Substitutions in a minibinder against a chagasin domain-containing protein

An exposed β-sheet surface poses a mixed chemical problem: its backbone groups, nonpolar side chains and charges lie close together, and a binder must accommodate them as it displaces water. The site studied here was of this kind and belonged to a proteinase inhibitor I42 chagasin domain-containing protein from a marine sediment metagenome. All structures and binding effects described, however plausible, were predicted rather than measured.

Target sequence: MDDFRKEQQHISQEVEVAVDGSLTLTMYSNPTEGRQWSEAQISDQTVLQQTDHKLVMPKPERPPPPGTAGQEVWTFKALKEGMSTISMEYIHTYTWEGKEPMRTFVLTVTVK

Starting minibinder, 80 residues: QELEVSIVNGRLRIRAFGPAKLLIILRNPDEEEDEDEDENGLRIYFVRSDGTVIRVRQRGNVVTVTSPVELAFARRRLAQ

This is the structural model for those sequences.
């Protein structure tokens, strides 16, 4: 429907964590708009391990209003010294146009 | 002791030690944002072992740390 001006944002960040340290990514996600983050791609899983990935929505005791966004939360643990990247893309789930991500996120994690 | 922050090659470098946790939050860019927010909509938080939450920001070559307890070495000059 709207092919006018999709805002692509390419976000990169570097961090350093200690062995056995933990890292949490909390990413805005609105599946009611047909969008979600891809699976996280981890370049070296011997260095950094994903331990969880979940979608957190507003309180489940009441149905939220239609169109309410949530958050996708990933957790990772640093396993040994080295470097690993975490990459993910925010993509349109239902579009036949899912060729281009709305956003890309790359986190370079150095473990010492 | 649990956190060291510097600018390396114009980029924010965050070193977290021990049991501390690093939280990186990417919020909806269409929502209201702080004027001091990173240009990419990132909010970087560091949770110390005592539960204290510290927000870390980069503005140009300056690092700001917002917390009840600020890390003295995080304010050290980036020109070094």
């Amino acid at each position: 429907m709207d092919d006018f001006r999709k805002e692509q944002q390419h976000i990169s960040q570097e961090v350093e964590v200690a062995v056995d340290g933990s890292l949490t990514l909390t990413m805005y996600s609105n599946p009611t708009e047909g969008r979600q983050w891809s699976e996280a791609q981890i370049s070296d899983q011997t260095v950094l391990q994903q331990t969880d990935h979940k979608l957190v929505m507003p309180k489940p005791e009441r149905p939220p209003p239609p169109g309410t966004a949530g958050q996708e939360v990933w957790t990772f643990k640093a396993l040994k010294e080295g470097m690993s990247t975490i990459s993910m893309e925010y993509i349109h789930t239902y579009t036949w146009e899912g060729k281009e991500p709305m956003r890309t996120f790359v986190l370079t994690v150095t473990v010492k | 002791q649990e956190l060291e922050v510097s600018i390396v090659n114009g980029r924010l470098r965050i070193r977290a030690f021990g049991p501390a946790k690093l939280l990186i939050i990417l919020r909806n860019p269409d929502e209201e944002e702080d004027e001091d927010e990173d240009e990419n909509g990132l909010r970087i938080y560091f949770v110390r072992s005592d539960g204290t939450v510290i927000r870390v920001r980069q503005r140009g070559n300056v690092v700001t740390v917002t917390s009840p307890v600020e890390l003295a070495f995080a304010r050290r000059r980036l020109a070094q």

In the starting model, binder strand 2 paired with the target backbone around E16, and strand 3 ran along target S22 to Y28. Each variant was made from, and compared with, the current lead, initially this starting design.

L22F, in binder strand 3, was predicted to be harmless. Phenylalanine kept the backbone hydrogen bonds to target S22 and T24 and the contact with target L23, while exchanging target V15 for V17. The position apparently accepted a larger nonpolar group without benefit, and the lead stayed.

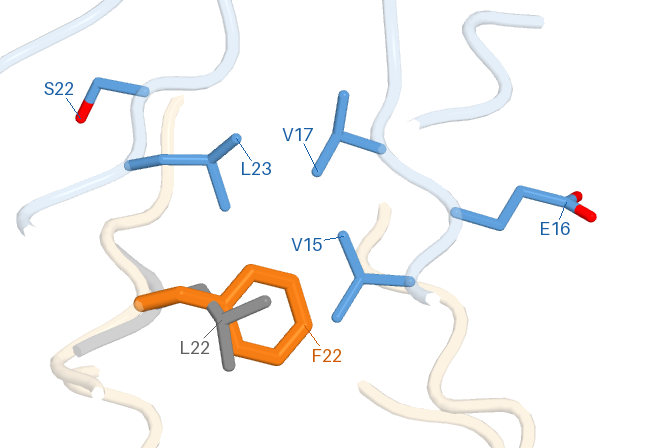
L22F near target V15, V17, S22 and L23, with the old side chain gray, the new one orange and target residues blue. Dashes in these pictures mark polar contacts in a single prediction; the text goes by what most predictions agree on, which may be fewer bonds.

A16L in strand 2, with A20R in the following loop, made the modelled interaction much weaker. Binder A16 had formed backbone hydrogen bonds with target E16 and A18, and A20 had grazed target S22. The variant could not be placed reliably, so crowding by either larger side chain remained a conjecture.

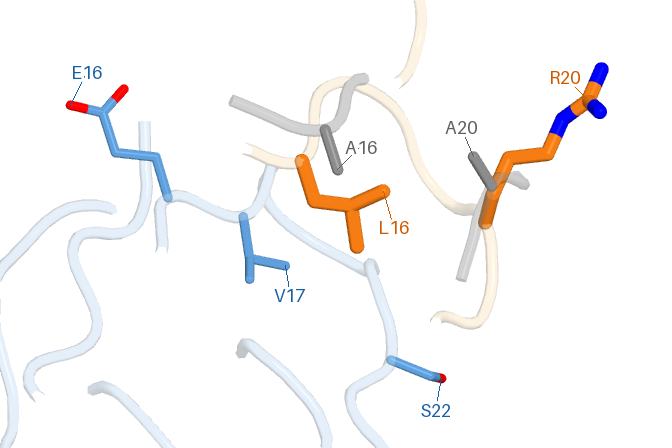
A16L and A20R beside target E16, V17 and S22.

The strand 3 pair K21S and L23Q left predicted binding essentially unchanged. Binder residue 21 remained marginal to target S22, and glutamine lay against target T24 as leucine had, suggesting that this contact did not need a fully nonpolar partner.

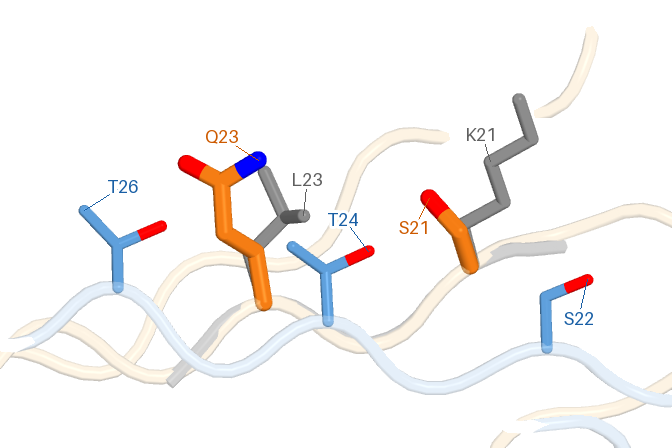
K21S and L23Q with target S22, T24 and T26.

P29S was also predicted to be harmless. The loop proline had rested against target R103, and serine hydrogen-bonded to it instead, in what seemed an even trade.

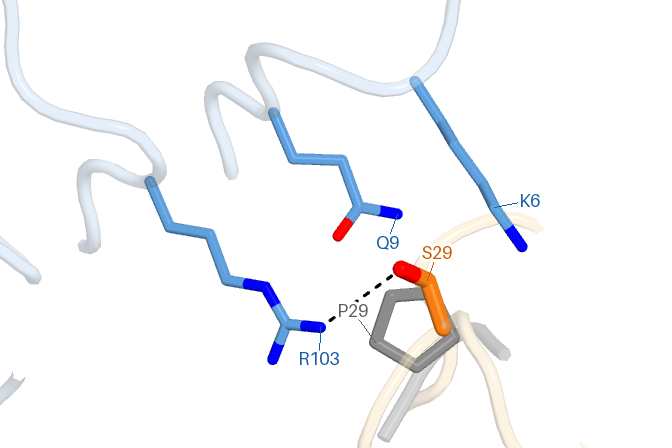
P29S near target K6, Q9 and R103.

With K21R, the modelled interaction stayed about as strong. Arginine preserved the positive charge and, like lysine and serine, scarcely reached target S22.

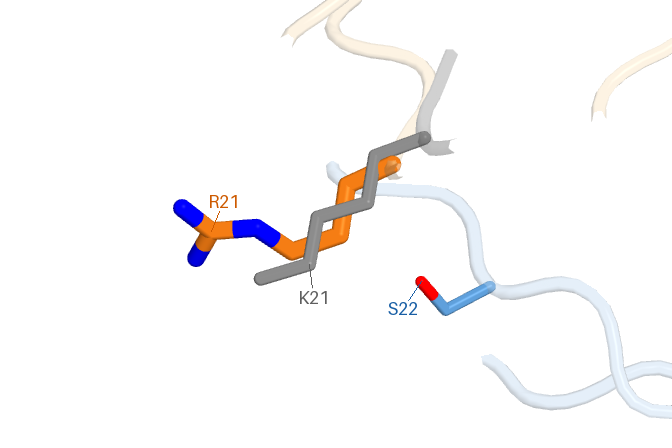
K21R next to target S22.

Combining L26M in strand 3 with N40S in a loop gave a comparable predicted binder. Methionine retained the backbone pairing and the packing on target M27 and W37, but contacted target F105 in place of I11. The shorter serine largely withdrew from target I11, so these two contacts with it appeared replaceable.

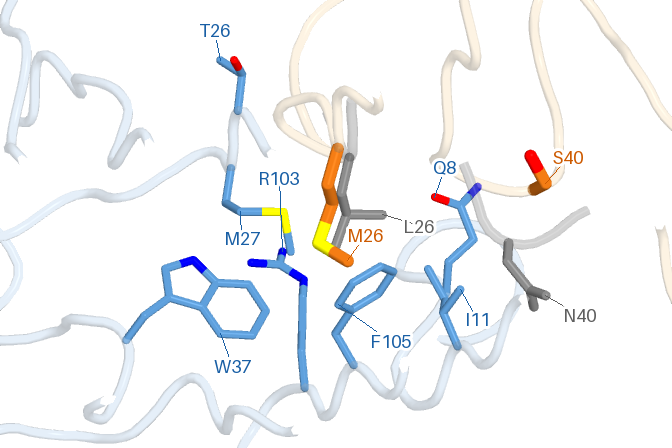
L26M and N40S among target I11, M27, W37 and F105.

I14T in strand 2 and E70R in the helix were together neutral for predicted binding. Threonine, β-branched like isoleucine, maintained the backbone pairing with target E16, although binder A16 lost its bond to target A18. Neither residue at binder position 70 engaged the target steadily.

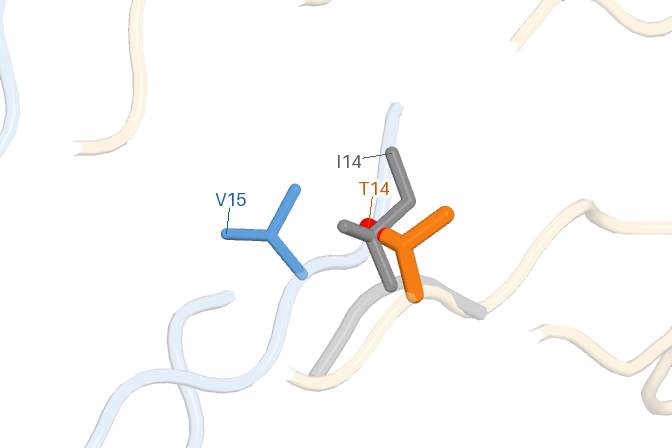
I14T beside target V15.

The loop substitutions N28I and P29Y were predicted to diminish binding. The original residues had leaned on target Y28 and R103, respectively. Two bulkier, more hydrophobic groups may have fitted poorly there, but the variant gave no dependable bound arrangement to inspect.

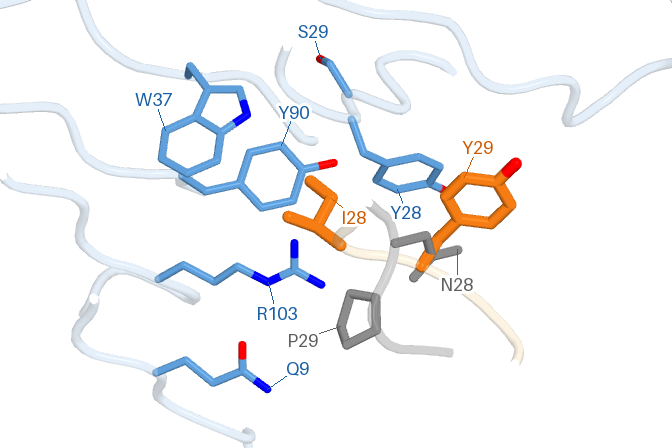
N28I and P29Y laid onto the earlier design's pose, near target Y28, W37 and R103.

R77L, in the helix, produced a better predicted binder and became the current lead. Neither side chain held a steady target contact, but binder L42 gained packing on target F105, and binder Q80 a hydrogen bond to target T26. Any benefit from replacing the charge with leucine was therefore probably indirect, perhaps through the seating of the helix.

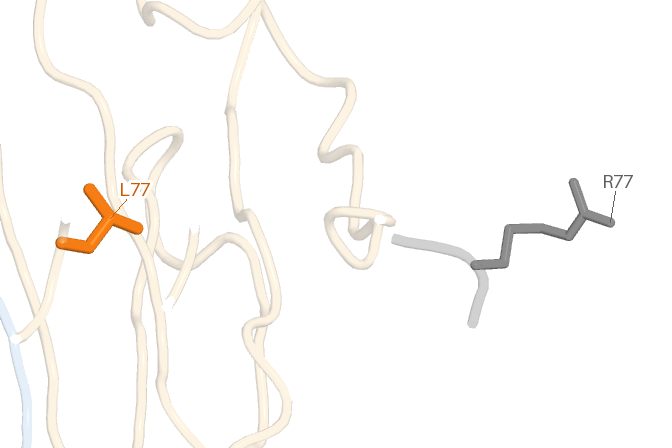
R77L, with the old binder laid onto the new pose.

I24R together with R76L was predicted to be very harmful, and no reliable complex emerged. Binder I24, in strand 3, had nestled against target L23, L25 and L107, while helix residue R76 had lain near the like-charged target K59. Placing a charge among leucines was the likelier cause, though the substitutions were not separated.

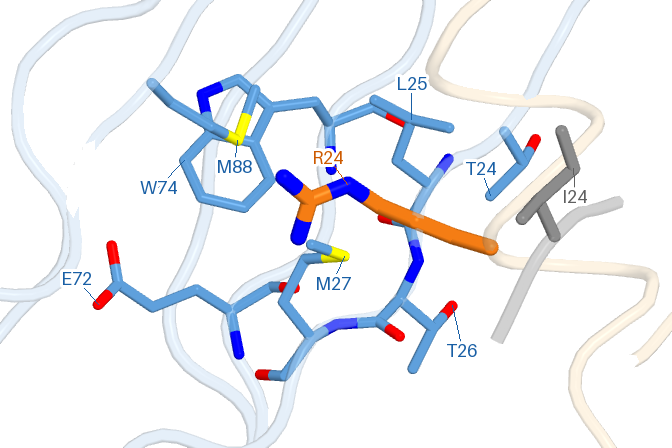
I24R laid onto the earlier design's pose, near target T24, L25, T26 and M27.

The modelled interaction became weaker with R13I and P29E. Binder residue 13, in strand 2, only brushed target E16 before and after, while E29 turned a packing contact with target R103 into a salt bridge. Elsewhere, binder I24 lost target L23 and binder Q80 lost target T26, which may have outweighed the salt bridge and new backbone hydrogen bonds.

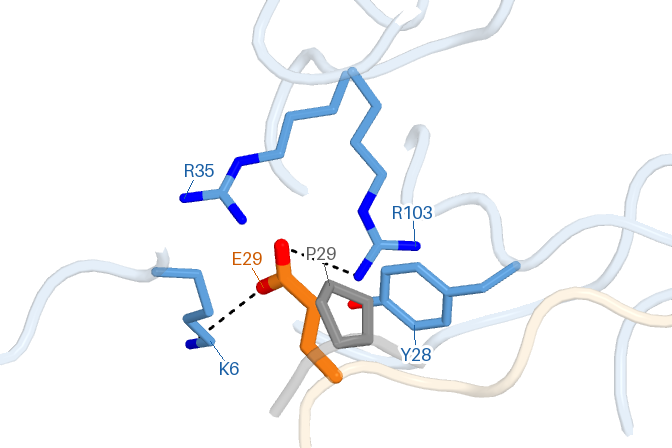
P29E with target K6, Y28, R35 and R103.

A20Y, combined with R57D in strand 5, was predicted to boost binding, and both entered the current lead. The local contacts did not explain this: tyrosine gave up alanine's backbone bond to target S22, and binder residue 57 had no steady contact either way. The gain may have come from binder strand 2, where R11, L12 and I14 picked up contacts with target S12, Q13 and V15.

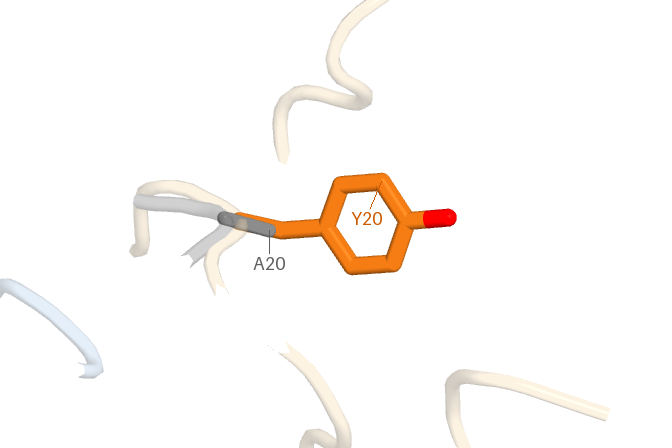
A20Y in the binder.

N28F gave a poorer predicted binder. Asparagine had lain against target Y28, whereas the ring reached target Q9, I11, W37 and R103. The binder shifted, and its L26, P29 and N40 lost their contacts with target W37, R103 and I11, suggesting that phenylalanine displaced its neighbours.

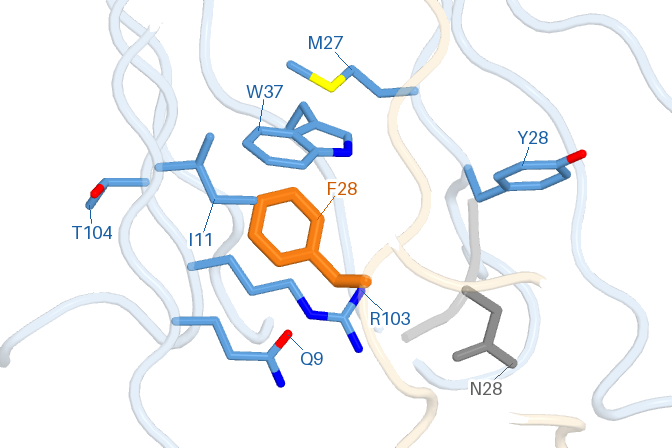
N28F among target Q9, I11, Y28, W37 and R103.

L22H was predicted to be harmful. Histidine lost both leucine's packing on target V15 and L23 and its backbone bonds to target S22 and T24. Since phenylalanine had been tolerated in the starting design, polarity was a more plausible cause than ring size.

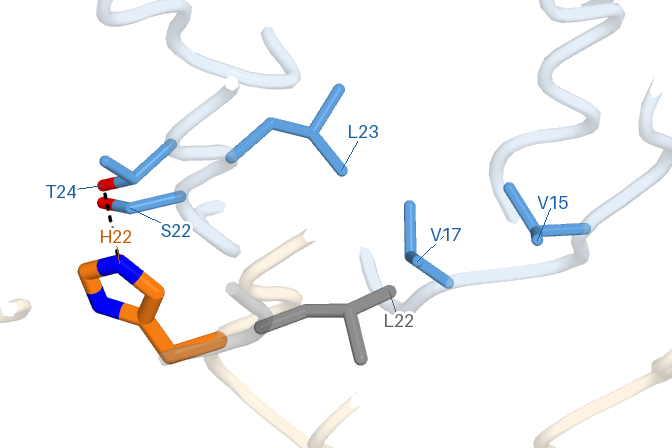
L22H near target V15, S22, L23 and T24.

F17V and I24V together weakened the modelled interaction. In the binder loop, residue 17 lost a faint contact with target A18. Binder V24 kept its backbone pairing and its contact with target L25 but no longer reached L107, so valine may have underfilled this hydrophobic patch.

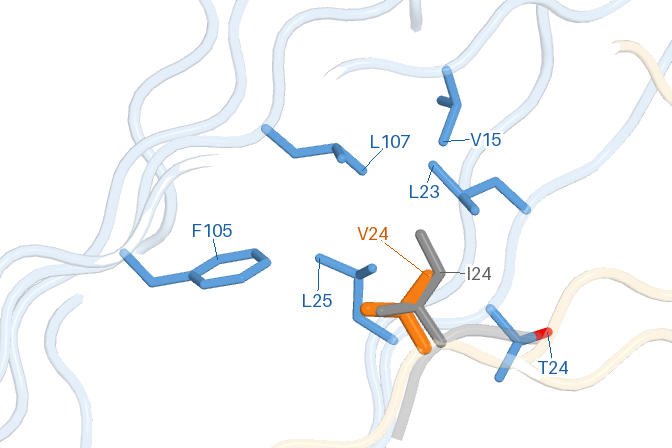
I24V with target L23, L25, F105 and L107.

I25H and R27F, both in strand 3, made the modelled interaction much stronger and were carried forward in the current lead. Histidine settled against target T26, which isoleucine had only skimmed in the preceding lead, while F27 lacked even arginine's slight contact with target Y28. Binder P19 met target D20, and binder Y20 formed a backbone bond to target S22, although binder L26 lost one to target Y28. The strand may have been better seated, but neither substitution could be credited alone.

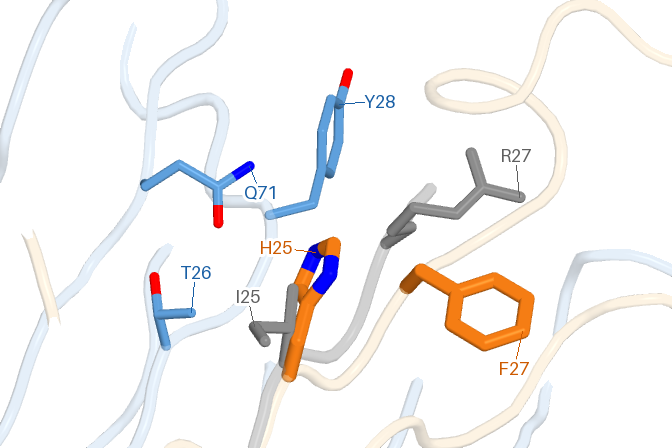
I25H and R27F beside target T26, Y28 and Q71.

Y20F with H25S yielded a far poorer predicted binder. The backbone bond from binder residue 20 to target S22 disappeared, and the small serine hardly reached target T26. Several contacts gained in the preceding variant were thus undone, whether through loss of the hydroxyl, the imidazole or both.

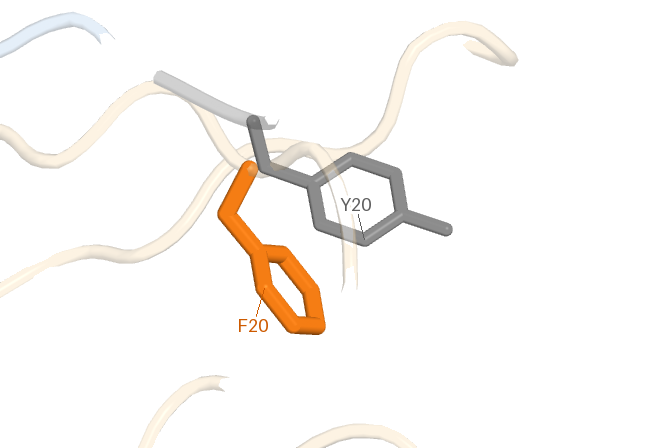
Y20F in the binder.

At the binder's C-terminus, Q80F was predicted to diminish binding. Glutamine had hydrogen-bonded to target K54, whereas phenylalanine, lacking a polar side chain, found no lasting partner.

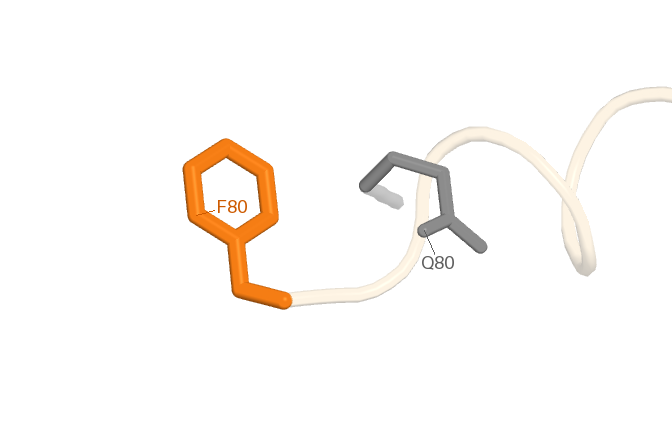
Q80F, with the old binder laid onto the new pose.

L42T in strand 4, paired with Q80N, was predicted to be very harmful. Threonine lost leucine's packing on target Q13 and F105, and asparagine lay against target V56 and V73 instead of bonding to K54. The binder shifted and also lost contacts with target D20 and S22. Either shortened side chain could have been responsible.

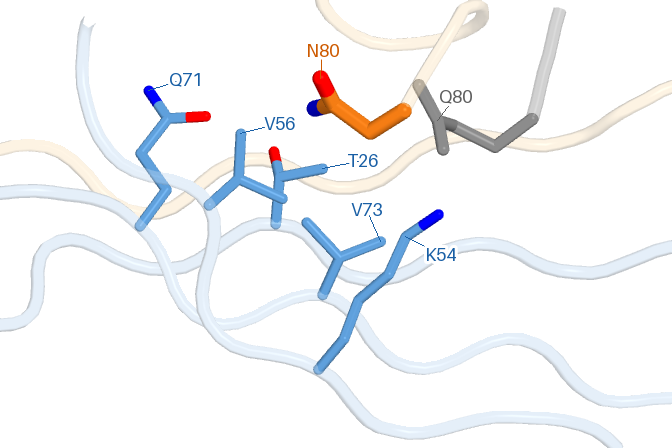
Q80N near target K54, V56 and V73, with the old binder laid onto the new pose.

The best design overall carried A20Y, I25H, R27F, R57D and R77L, and was a far better predicted binder than the start. In its confidently modelled interface, binder L77 now packed against target T26 and V73 and made a backbone hydrogen bond to target T24.

Final sequence: QELEVSIVNGRLRIRAFGPYKLLIHLFNPDEEEDEDEDENGLRIYFVRSDGTVIRVDQRGNVVTVTSPVELAFARRLLAQ

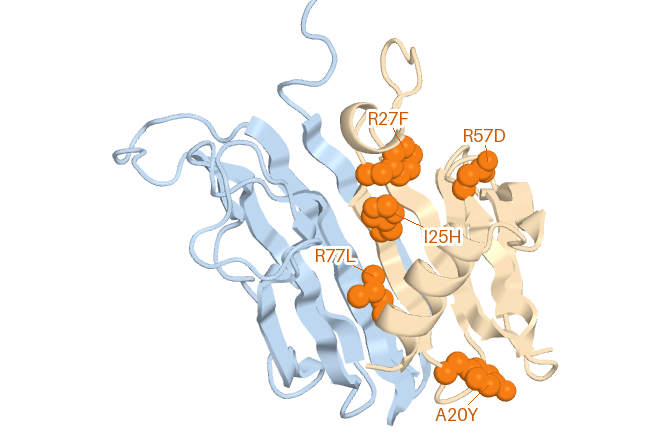
The final complex, with the target pale blue, the binder pale orange and side chains that differ from the start as orange spheres.

Overall, the predictions favored a binder that paired its backbone with two target strands, using positions 14 and 16 against target E16, and positions 20, 22, 24 and 26 against target S22 to T26. They favored nonpolar binder side chains facing target L23, L25, M27, F105 and L107: leucine or phenylalanine at 22, isoleucine at 24, leucine or methionine at 26, and leucine at 42. Leucine at binder position 77 and glutamine at 80 were each supported by a single substitution, whereas the case for binder Y20, I24, H25, F27, L42 and D57 rested on paired changes. The predictions disfavored polar, charged or shortened residues at the hydrophobic contacts, bulky hydrophobic groups at binder position 28, and the combination of A16L with A20R.